# Swapping side chains on a minibinder for Suppressor of tumorigenicity 7 protein

The starting design is a 92-residue, four-helix minibinder lying against a mostly helical surface of its target, Suppressor of tumorigenicity 7 protein. Every structure and outcome here comes from computation, not experiment.

Target sequence: MDRCATAYILLAEEEATTIAEAEKLFKQALKAGDGCYRRSQQLQHHGSQYEAQHRRDTNVLVYIKRRLAMCARRLGRTREAVKMMRDVSFNLCLGTVAMHLT

Starting binder: SSSLQEAIETQIANIEALYEFLPDDDDDDDDDELFEELKEILKLLIAILKGLKKLEKEGKPFTKEDFREVIKNLVGDEESYKEVKAALDSLQ

Predicted starting complex, target first:
Amino acid sequence: MDRCATAYILLAEEEATTIAEAEKLFKQALKAGDGCYRRSQQLQHHGSQYEAQHRRDTNVLVYIKRRLAMCARRLGRTREAVKMMRDVSFNLCLGTVAMHLT
Amino acid sequence: SSSLQEAIETQIANIEALYEFLPDDDDDDDDDELFEELKEILKLLIAILKGLKKLEKEGKPFTKEDFREVIKNLVGDEESYKEVKAALDSLQ
């Protein structure tokens, strides 16, 4: 699990006092989590420990994007929130399963 | 394999969490059409993954073509099927 992404998630959940503040922190979490996801994606075929790390990084990224969609909806940006949820579902969730198919 | 089984179970849980984010049908939100469309997409994706989980548990081999056939049987709407298929193709 990316420690930088986890730190920003914790700050957003424990320290933010407004939805806009939480969204800002989740955006920082997203940047860190995307970096870890991309690094573990490049390494996943080098061994089972790297594959497991990539699964964890994927789940963290899905969580962050879910929290960002919740913030966007609460802030009145409903179309953005719907698009984010759809993109997560197709690109991360189904994409992860598809990588195991021939 | 246990790797595919774990991936399927994990992504079912992730999509179920996304689905639970959405408002109930009796909500007074003006954006109901957008959320109803998304709800249908998420329900479809969950059903597809549950179907794959069943095939994997039965030890039946399957491919991306088998996956596409499951999607066709579950969707009933060609536009939703095309969207799912395009997303899968873009990742492989």

Binder helix 1 reaches from target Glu51 and His100 to Met70 and Arg73. Helix 2 follows a largely hydrophobic strip through target Val82, Met85, Phe90 and Leu94. Helix 3 meets target Leu101, while helix 4 leans on target Arg86 and Phe90.

Each mutant carries swaps in the binder and is compared with its parent, the best design so far, called the incumbent.

## Ile8Val/Pro23Tyr/Leu38Trp/Leu45His

Ile8 touches target Val97, and Pro23 grazes target Arg73. On helix 2, Leu38 and Leu45 cover target Val82, Met85, Ser89 and Leu94. How do three aromatic rings and a valine fare?

Result: Predicted binding is much weaker, and no reliable pose emerges. Tryptophan may crowd the strip, or polar histidine may bury poorly.

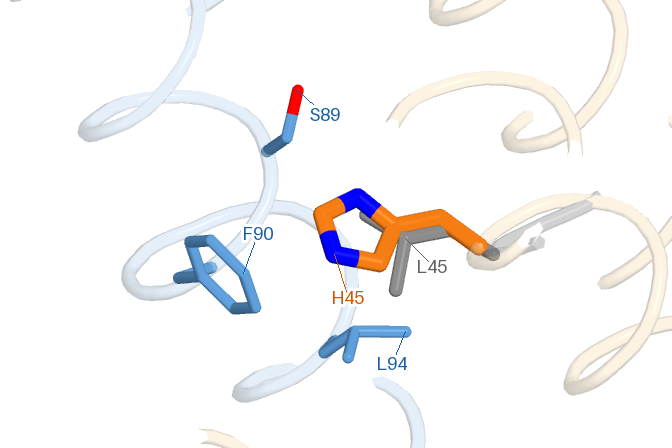
Leu45His, overlaid on the earlier pose, with the old side chain gray, the new one orange and target Ser89, Phe90 and Leu94 blue. Each close-up shows one of several predicted models, with close polar atoms joined by dashes; some don't hold up in repeat predictions, and the text doesn't count them.

## Ser3Glu/Phe35Tyr/Leu45Met/Ala87Phe

Ser3 hydrogen-bonds to target Glu51 and His100, and Phe35 touches target Arg73, Thr78 and Val82. Leu45 meets target Ser89 and Leu94, while Ala87 meets target Phe90. What comes of changing three helices together?

Result: Predicted binding is stronger, making this the incumbent. In a shifted pose, Tyr35 hydrogen-bonds to target Arg73, Met45 lies against target Ser89, Phe90 and Cys93, and Phe87 reaches target Leu94 and Ala98. The new bond and packing may outweigh repulsion between Glu3 and target Glu51, though no swap can be credited alone.

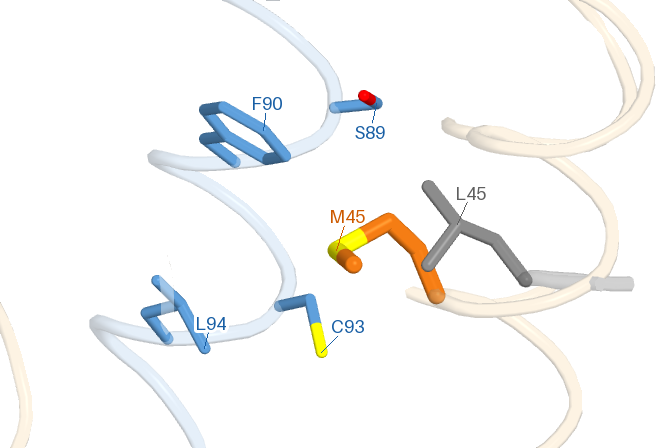
Leu45Met beside target Ser89, Phe90, Cys93 and Leu94.

## Asn14Val/Met45Val

Asn14, on helix 1, rests on target Val62, and Met45 spans target Ser89, Phe90 and Cys93. Can valine serve at both?

Result: Predicted binding becomes far weaker. Val14 touches target Cys93, while Val45 trades that residue for target Leu94. Short, beta-branched valine may lack methionine's reach and favor these helices less.

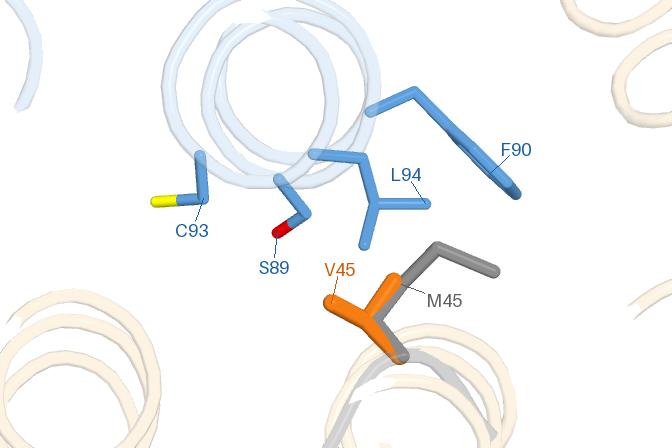
Met45Val with target Ser89, Phe90, Cys93 and Leu94.

## Leu52Gln/Phe87Asn

Leu52, on helix 2, contacts target Thr96, Val97 and His100. Phe87, on helix 4, covers target Leu94 and Ala98. Do amides suit these sites?

Result: The mutant has much weaker predicted binding. The pose moves, leaving Gln52 skimming target Val97 and Leu101, and Asn87 on target Phe90. Lost hydrophobic burial is a likely cause.

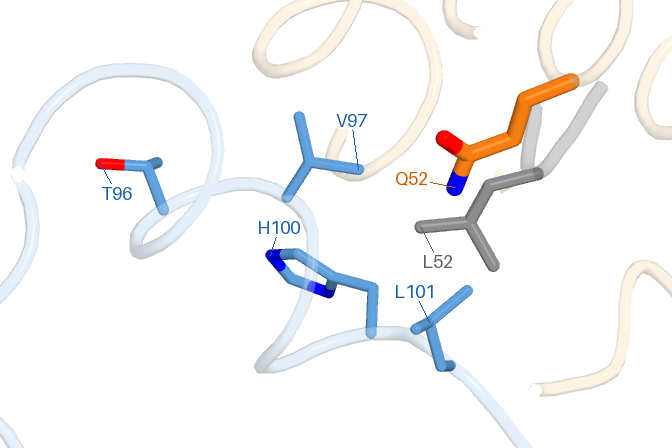
Leu52Gln near target Thr96, Val97, His100 and Leu101.

## Asn14Phe/Ile15Leu/Phe21Tyr/Leu42Ile

Phe21, on helix 1, occupies a pocket of target Ala69, Met70, Arg73, Ala81, Val82 and Met85. Asn14 touches target Val62, Ile15 meets target Ser89 and Leu92, and Leu42 brushes target Ser89. What do added bulk and rearranged branching do?

Result: Predicted binding is far weaker, with no dependable pose. Burying a hydroxyl at 21 or a ring at 14 could be responsible.

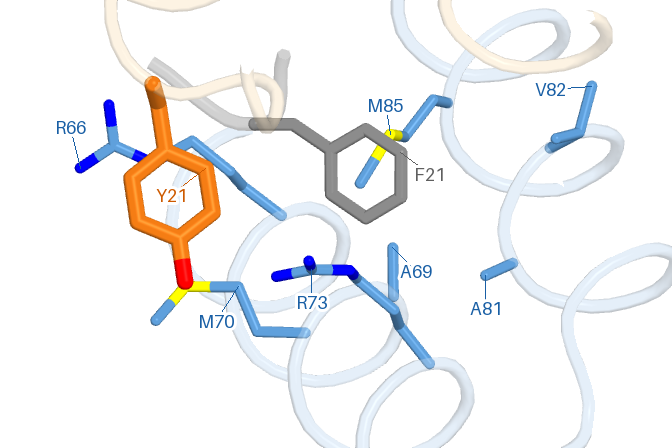
Phe21Tyr among target Ala69, Met70, Arg73 and Met85.

## Leu4Tyr/Leu38Val/Phe62Leu/Lys64Tyr

Leu4, Phe62 and, marginally, Lys64 gather around target Val97, His100 and Leu101. Leu38 sits on target Val82, Met85 and Arg86. How does redistributing their bulk play out?

Result: Much weaker binding is predicted. Tyr4 adds target Val97, and Leu62 and Tyr64 reach target Thr102, but Val38 loses target Arg86. Gains at the target's tail may not repay thinner central packing.

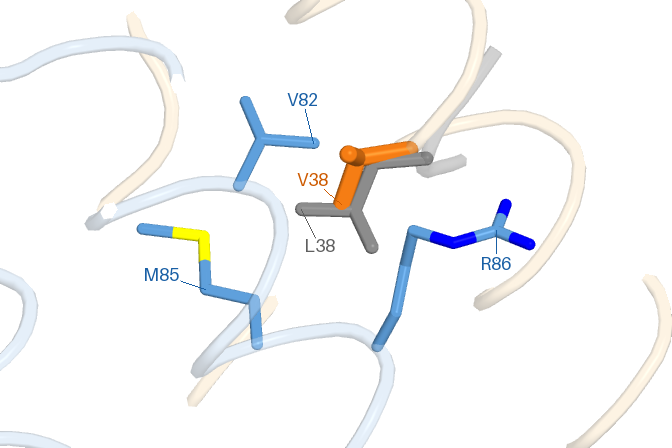
Leu38Val against target Val82, Met85 and Arg86.

## Ile15Val/Glu20Asp/Ile41Val/Phe67Tyr

Ile15 contacts target Ser89 and Leu92, Glu20 meets target Arg66, and Ile41 touches target Arg86 and Phe90. Phe67 rests on target Leu94. What if the first three shorten and the last gains a hydroxyl?

Result: Predicted binding is weaker. Val15 moves to target Cys93 and Tyr67 to target Leu101. Asp20 and Val41 each lose their target arginine, suggesting that reach matters.

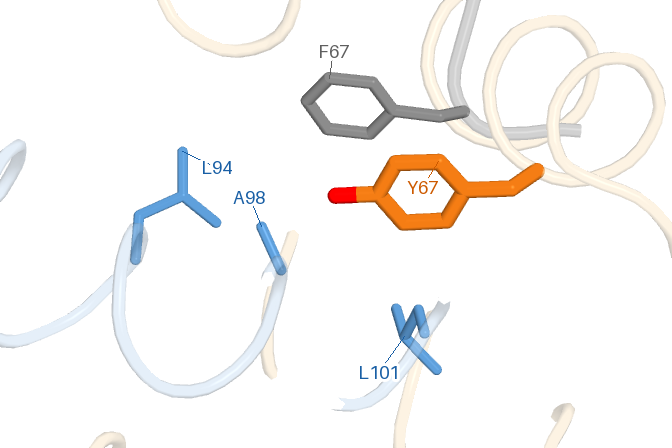
Phe67Tyr near target Leu94, Ala98 and Leu101, with the old binder overlaid on the new pose.

## Glu20Gln/Tyr35Leu

Glu20 lies against target Arg66, while Tyr35 bonds to target Arg73 and touches Val82 there. Are the charge and the phenol ring dispensable?

Result: Predicted binding turns far weaker. Gln20 has no lasting contact, and Leu35 only grazes target Val82. Leaving two target arginines without these partners probably contributes.

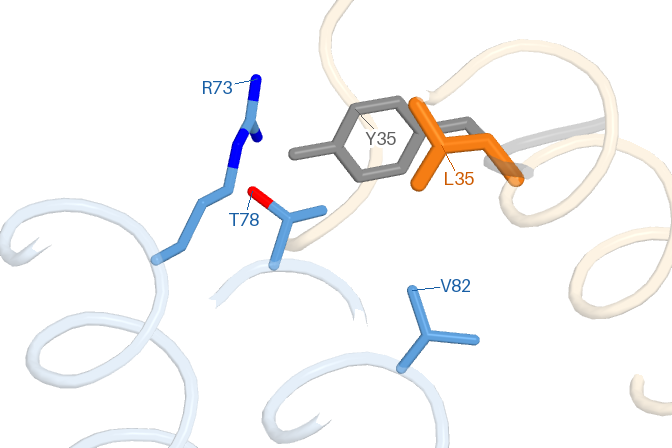
Tyr35Leu beside target Arg73, Thr78 and Val82.

## Phe21Ile/Asp31Glu/Leu34Ile/Lys64Ala

Phe21 fills its pocket, and Leu34 covers target Thr78, Arg79 and Val82. Asp31 and Lys64 lightly touch target Thr78 and Leu101, respectively. Can the pocket do without a ring?

Result: Weaker binding is predicted. Ile21 keeps target Met70, Met85 and a backbone hydrogen bond to Arg73, but probably underfills the pocket. Glu31 and Ile34 also lose target Thr78.

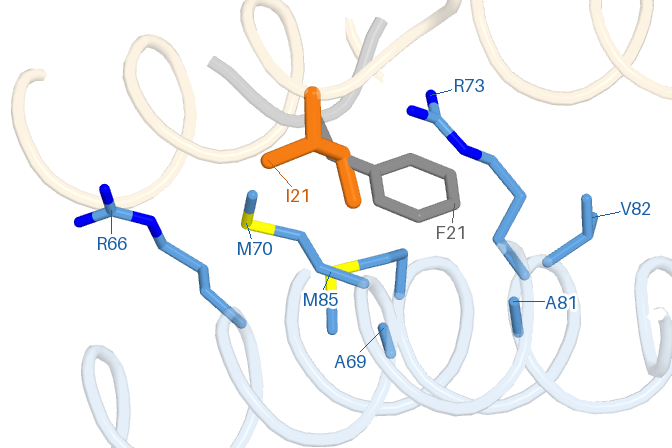
Phe21Ile with target Ala69, Met70, Arg73 and Met85.

## Ile8Val/Leu34Phe/Ile41Phe/Leu49Phe

Along helix 2, Leu34 sits around target Arg79, Ile41 on target Arg86 and Phe90, and Leu49 on target Cys93 and Thr96. Ile8, on helix 1, skims target Thr96 and His100. Is there room for three phenylalanines?

Result: Predicted binding is much weaker, and the binder cannot be placed confidently. The rings may overfill the face of helix 2.

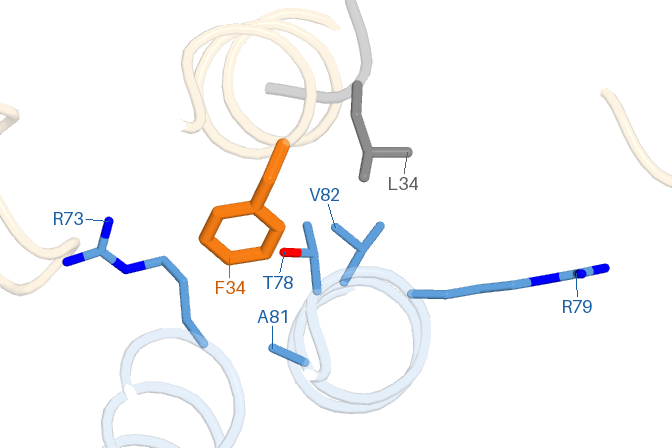
Leu34Phe near target Thr78, Arg79 and Val82.

## Met45Phe/Thr63Val

Met45 lies across target Ser89, Phe90 and Cys93, while loop residue Thr63 brushes target Leu101. How do a ring and a nonpolar loop residue compare?

Result: The pair makes predicted binding far weaker. Phe45 keeps the same neighbors and Val63 stays peripheral, so their contacts do not explain it. Tyr35 does lose its bond to target Arg73.

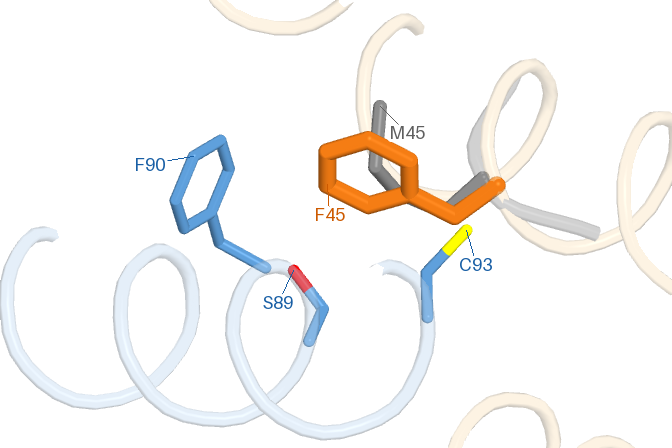
Met45Phe against target Ser89, Phe90 and Cys93.

## Glu83Asp/Phe87Leu

Glu83 forms a salt bridge with target Arg86 and touches target Phe90. Phe87 covers target Leu94 and Ala98. What happens when both shrink?

Result: Predicted binding is about unchanged, so the incumbent stays. Asp83 keeps both partners and Leu87 retains target Leu94, suggesting that helix 4 tolerates smaller residues of similar chemistry.

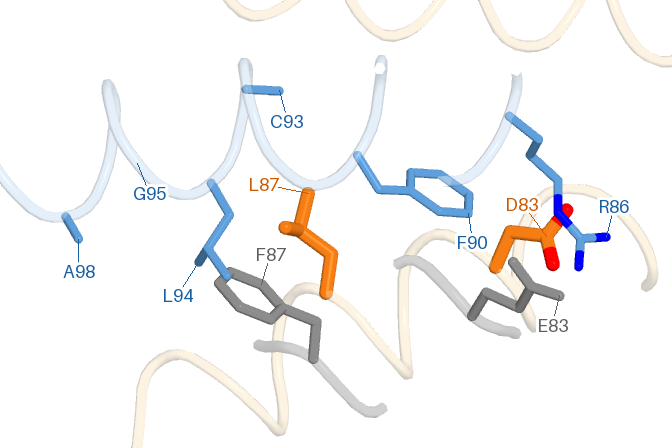
Glu83Asp/Phe87Leu with target Arg86, Phe90, Leu94 and Ala98.

## Leu4Met/Leu38Trp/Ile41Val/Glu83Phe

Leu4 touches target His100, while Leu38, Ile41 and Glu83 surround target Arg86. Would that arginine prefer aromatic neighbors?

Result: Predicted binding comes out much weaker. The pose shifts, Trp38 exchanges target Met85 for Phe90, and Val41 nearly loses contact. Phe83 touches target Arg86 but cannot form a salt bridge. Crowding and lost charge pairing are both plausible causes.

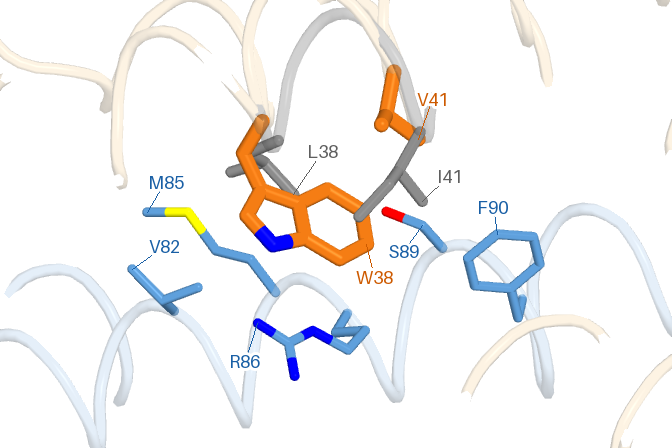
Leu38Trp/Ile41Val beside target Val82, Met85, Arg86 and Phe90.

## Thr10Asn/Phe67Met

Thr10, on helix 1, leans on target Arg55, and Phe67, on helix 3, on target Leu94. What do an amide and a flexible thioether change?

Result: Predicted binding is much stronger, and this mutant becomes the incumbent. Asn10 keeps target Arg55 and adds a hydrogen bond to target Asn59. Met67 spreads across target Leu94, Ala98 and Leu101, perhaps following that surface better than a rigid ring. Either swap, or both, may account for the gain.

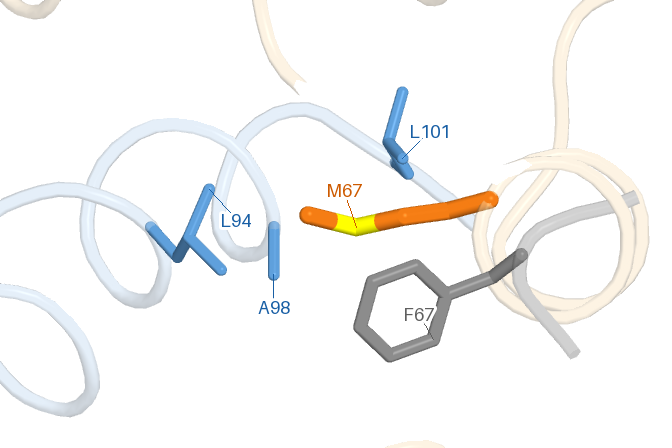
Phe67Met with target Leu94, Ala98 and Leu101, the old binder superimposed on the new pose.

## Asn14Glu/Phe62Leu/Lys64Met/Phe87Met

Asn14 now hydrogen-bonds to target Asn59, Phe62 and Lys64 touch target Leu101, and Phe87 covers target Phe90, Leu94 and Gly95. How do an acid and three aliphatic side chains fare?

Result: Far weaker binding is predicted. Leu62 bonds through its backbone to target Thr102 and Met64 reaches target Ala98, but Glu14 disengages and Met87 keeps only target Phe90. Those losses probably dominate.

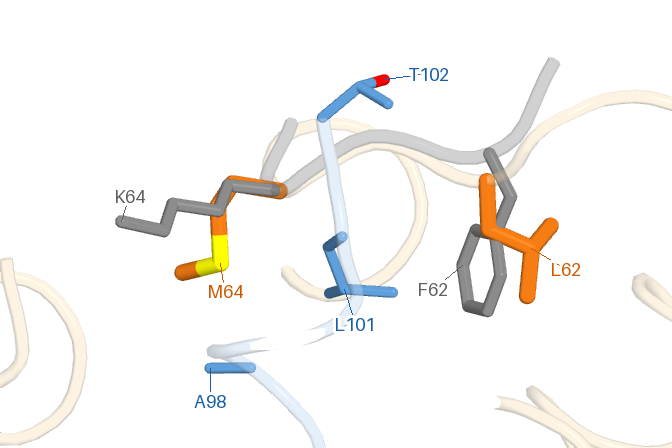
Phe62Leu/Lys64Met near target Ala98, Leu101 and Thr102, with the old binder overlaid on the new pose.

## Leu4Phe/Phe21Trp/Leu42His/Met45Thr

Leu4 meets target His100 and Leu101, and Phe21 sits in its pocket. Leu42 grazes target Ser89, while Met45 covers target Ser89, Phe90 and Leu94. Do larger groups on helix 1 and polar ones on helix 2 fit?

Result: Predicted binding is much weaker. Phe4 adds target Val97, Trp21 keeps the pocket contacts and His42 hydrogen-bonds to target Ser89. However, Thr45 loses target Phe90 and Leu94, packing that a new bond may not replace.

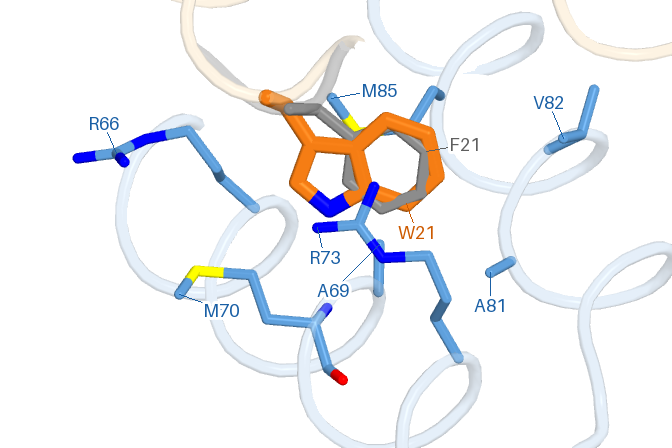
Phe21Trp among target Met70, Arg73, Val82 and Met85.

## Glu3Leu/Leu4Ile/Ile15Thr/Leu18Val

Glu3 sits beside target Glu51, and Leu4 on target His100 and Leu101. Ile15 touches target Ser89 and Cys93, while Leu18 reaches target Arg66, Met85 and Val88. What follows from removing a like charge while trimming helix 1?

Result: The outcome is weaker predicted binding. Leu3 and Ile4 keep their neighbors, but Thr15 only brushes target Cys93 and Val18 retains just target Met85. Reduced packing seems to outweigh any relief from repulsion.

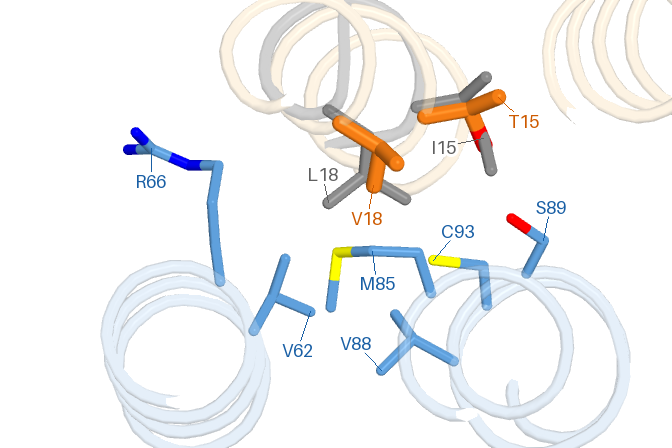
Ile15Thr/Leu18Val with target Arg66, Met85, Val88, Ser89 and Cys93.

## What this target wants

The best design is Ser3Glu/Thr10Asn/Phe35Tyr/Leu45Met/Phe67Met/Ala87Phe, with a confidently modelled interface and much stronger predicted binding than the start.

Final binder: SSELQEAIENQIANIEALYEFLPDDDDDDDDDELYEELKEILKLMIAILKGLKKLEKEGKPFTKEDMREVIKNLVGDEESYKEVKAFLDSLQ

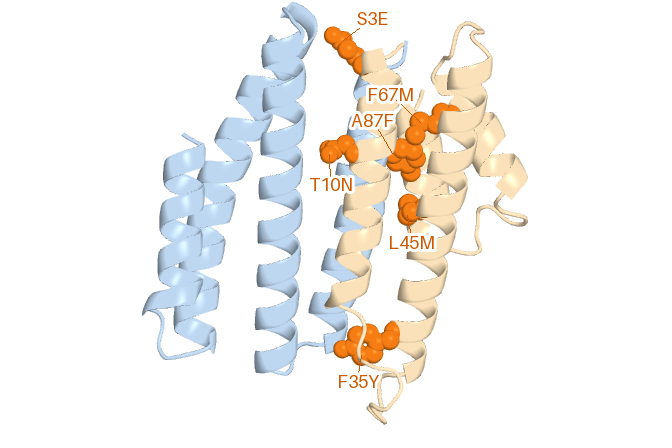
The final complex, with the target pale blue, the binder pale orange and side chains changed from the start as orange spheres.

Because swaps come in groups, preferences at single positions are inferences. The predictions favor a closely fitted hydrophobic center: Phe21 in the pocket by target Met70 and Met85, supported by Ile15, Leu18, Leu38 and Ile41. Flexible Met45 and Met67 suit the stretch from target Ser89 to Leu101, joined by phenylalanine, or perhaps leucine, at 87.

Around that center, they favor matched polar partners: Asn10 and Asn14 for target Asn59, Glu20 for target Arg66, Tyr35 for target Arg73, and an acid at 83 for target Arg86. They disfavor shortening the central hydrophobic side chains, making them polar, or replacing the aliphatic face of helix 2 with bulky rings.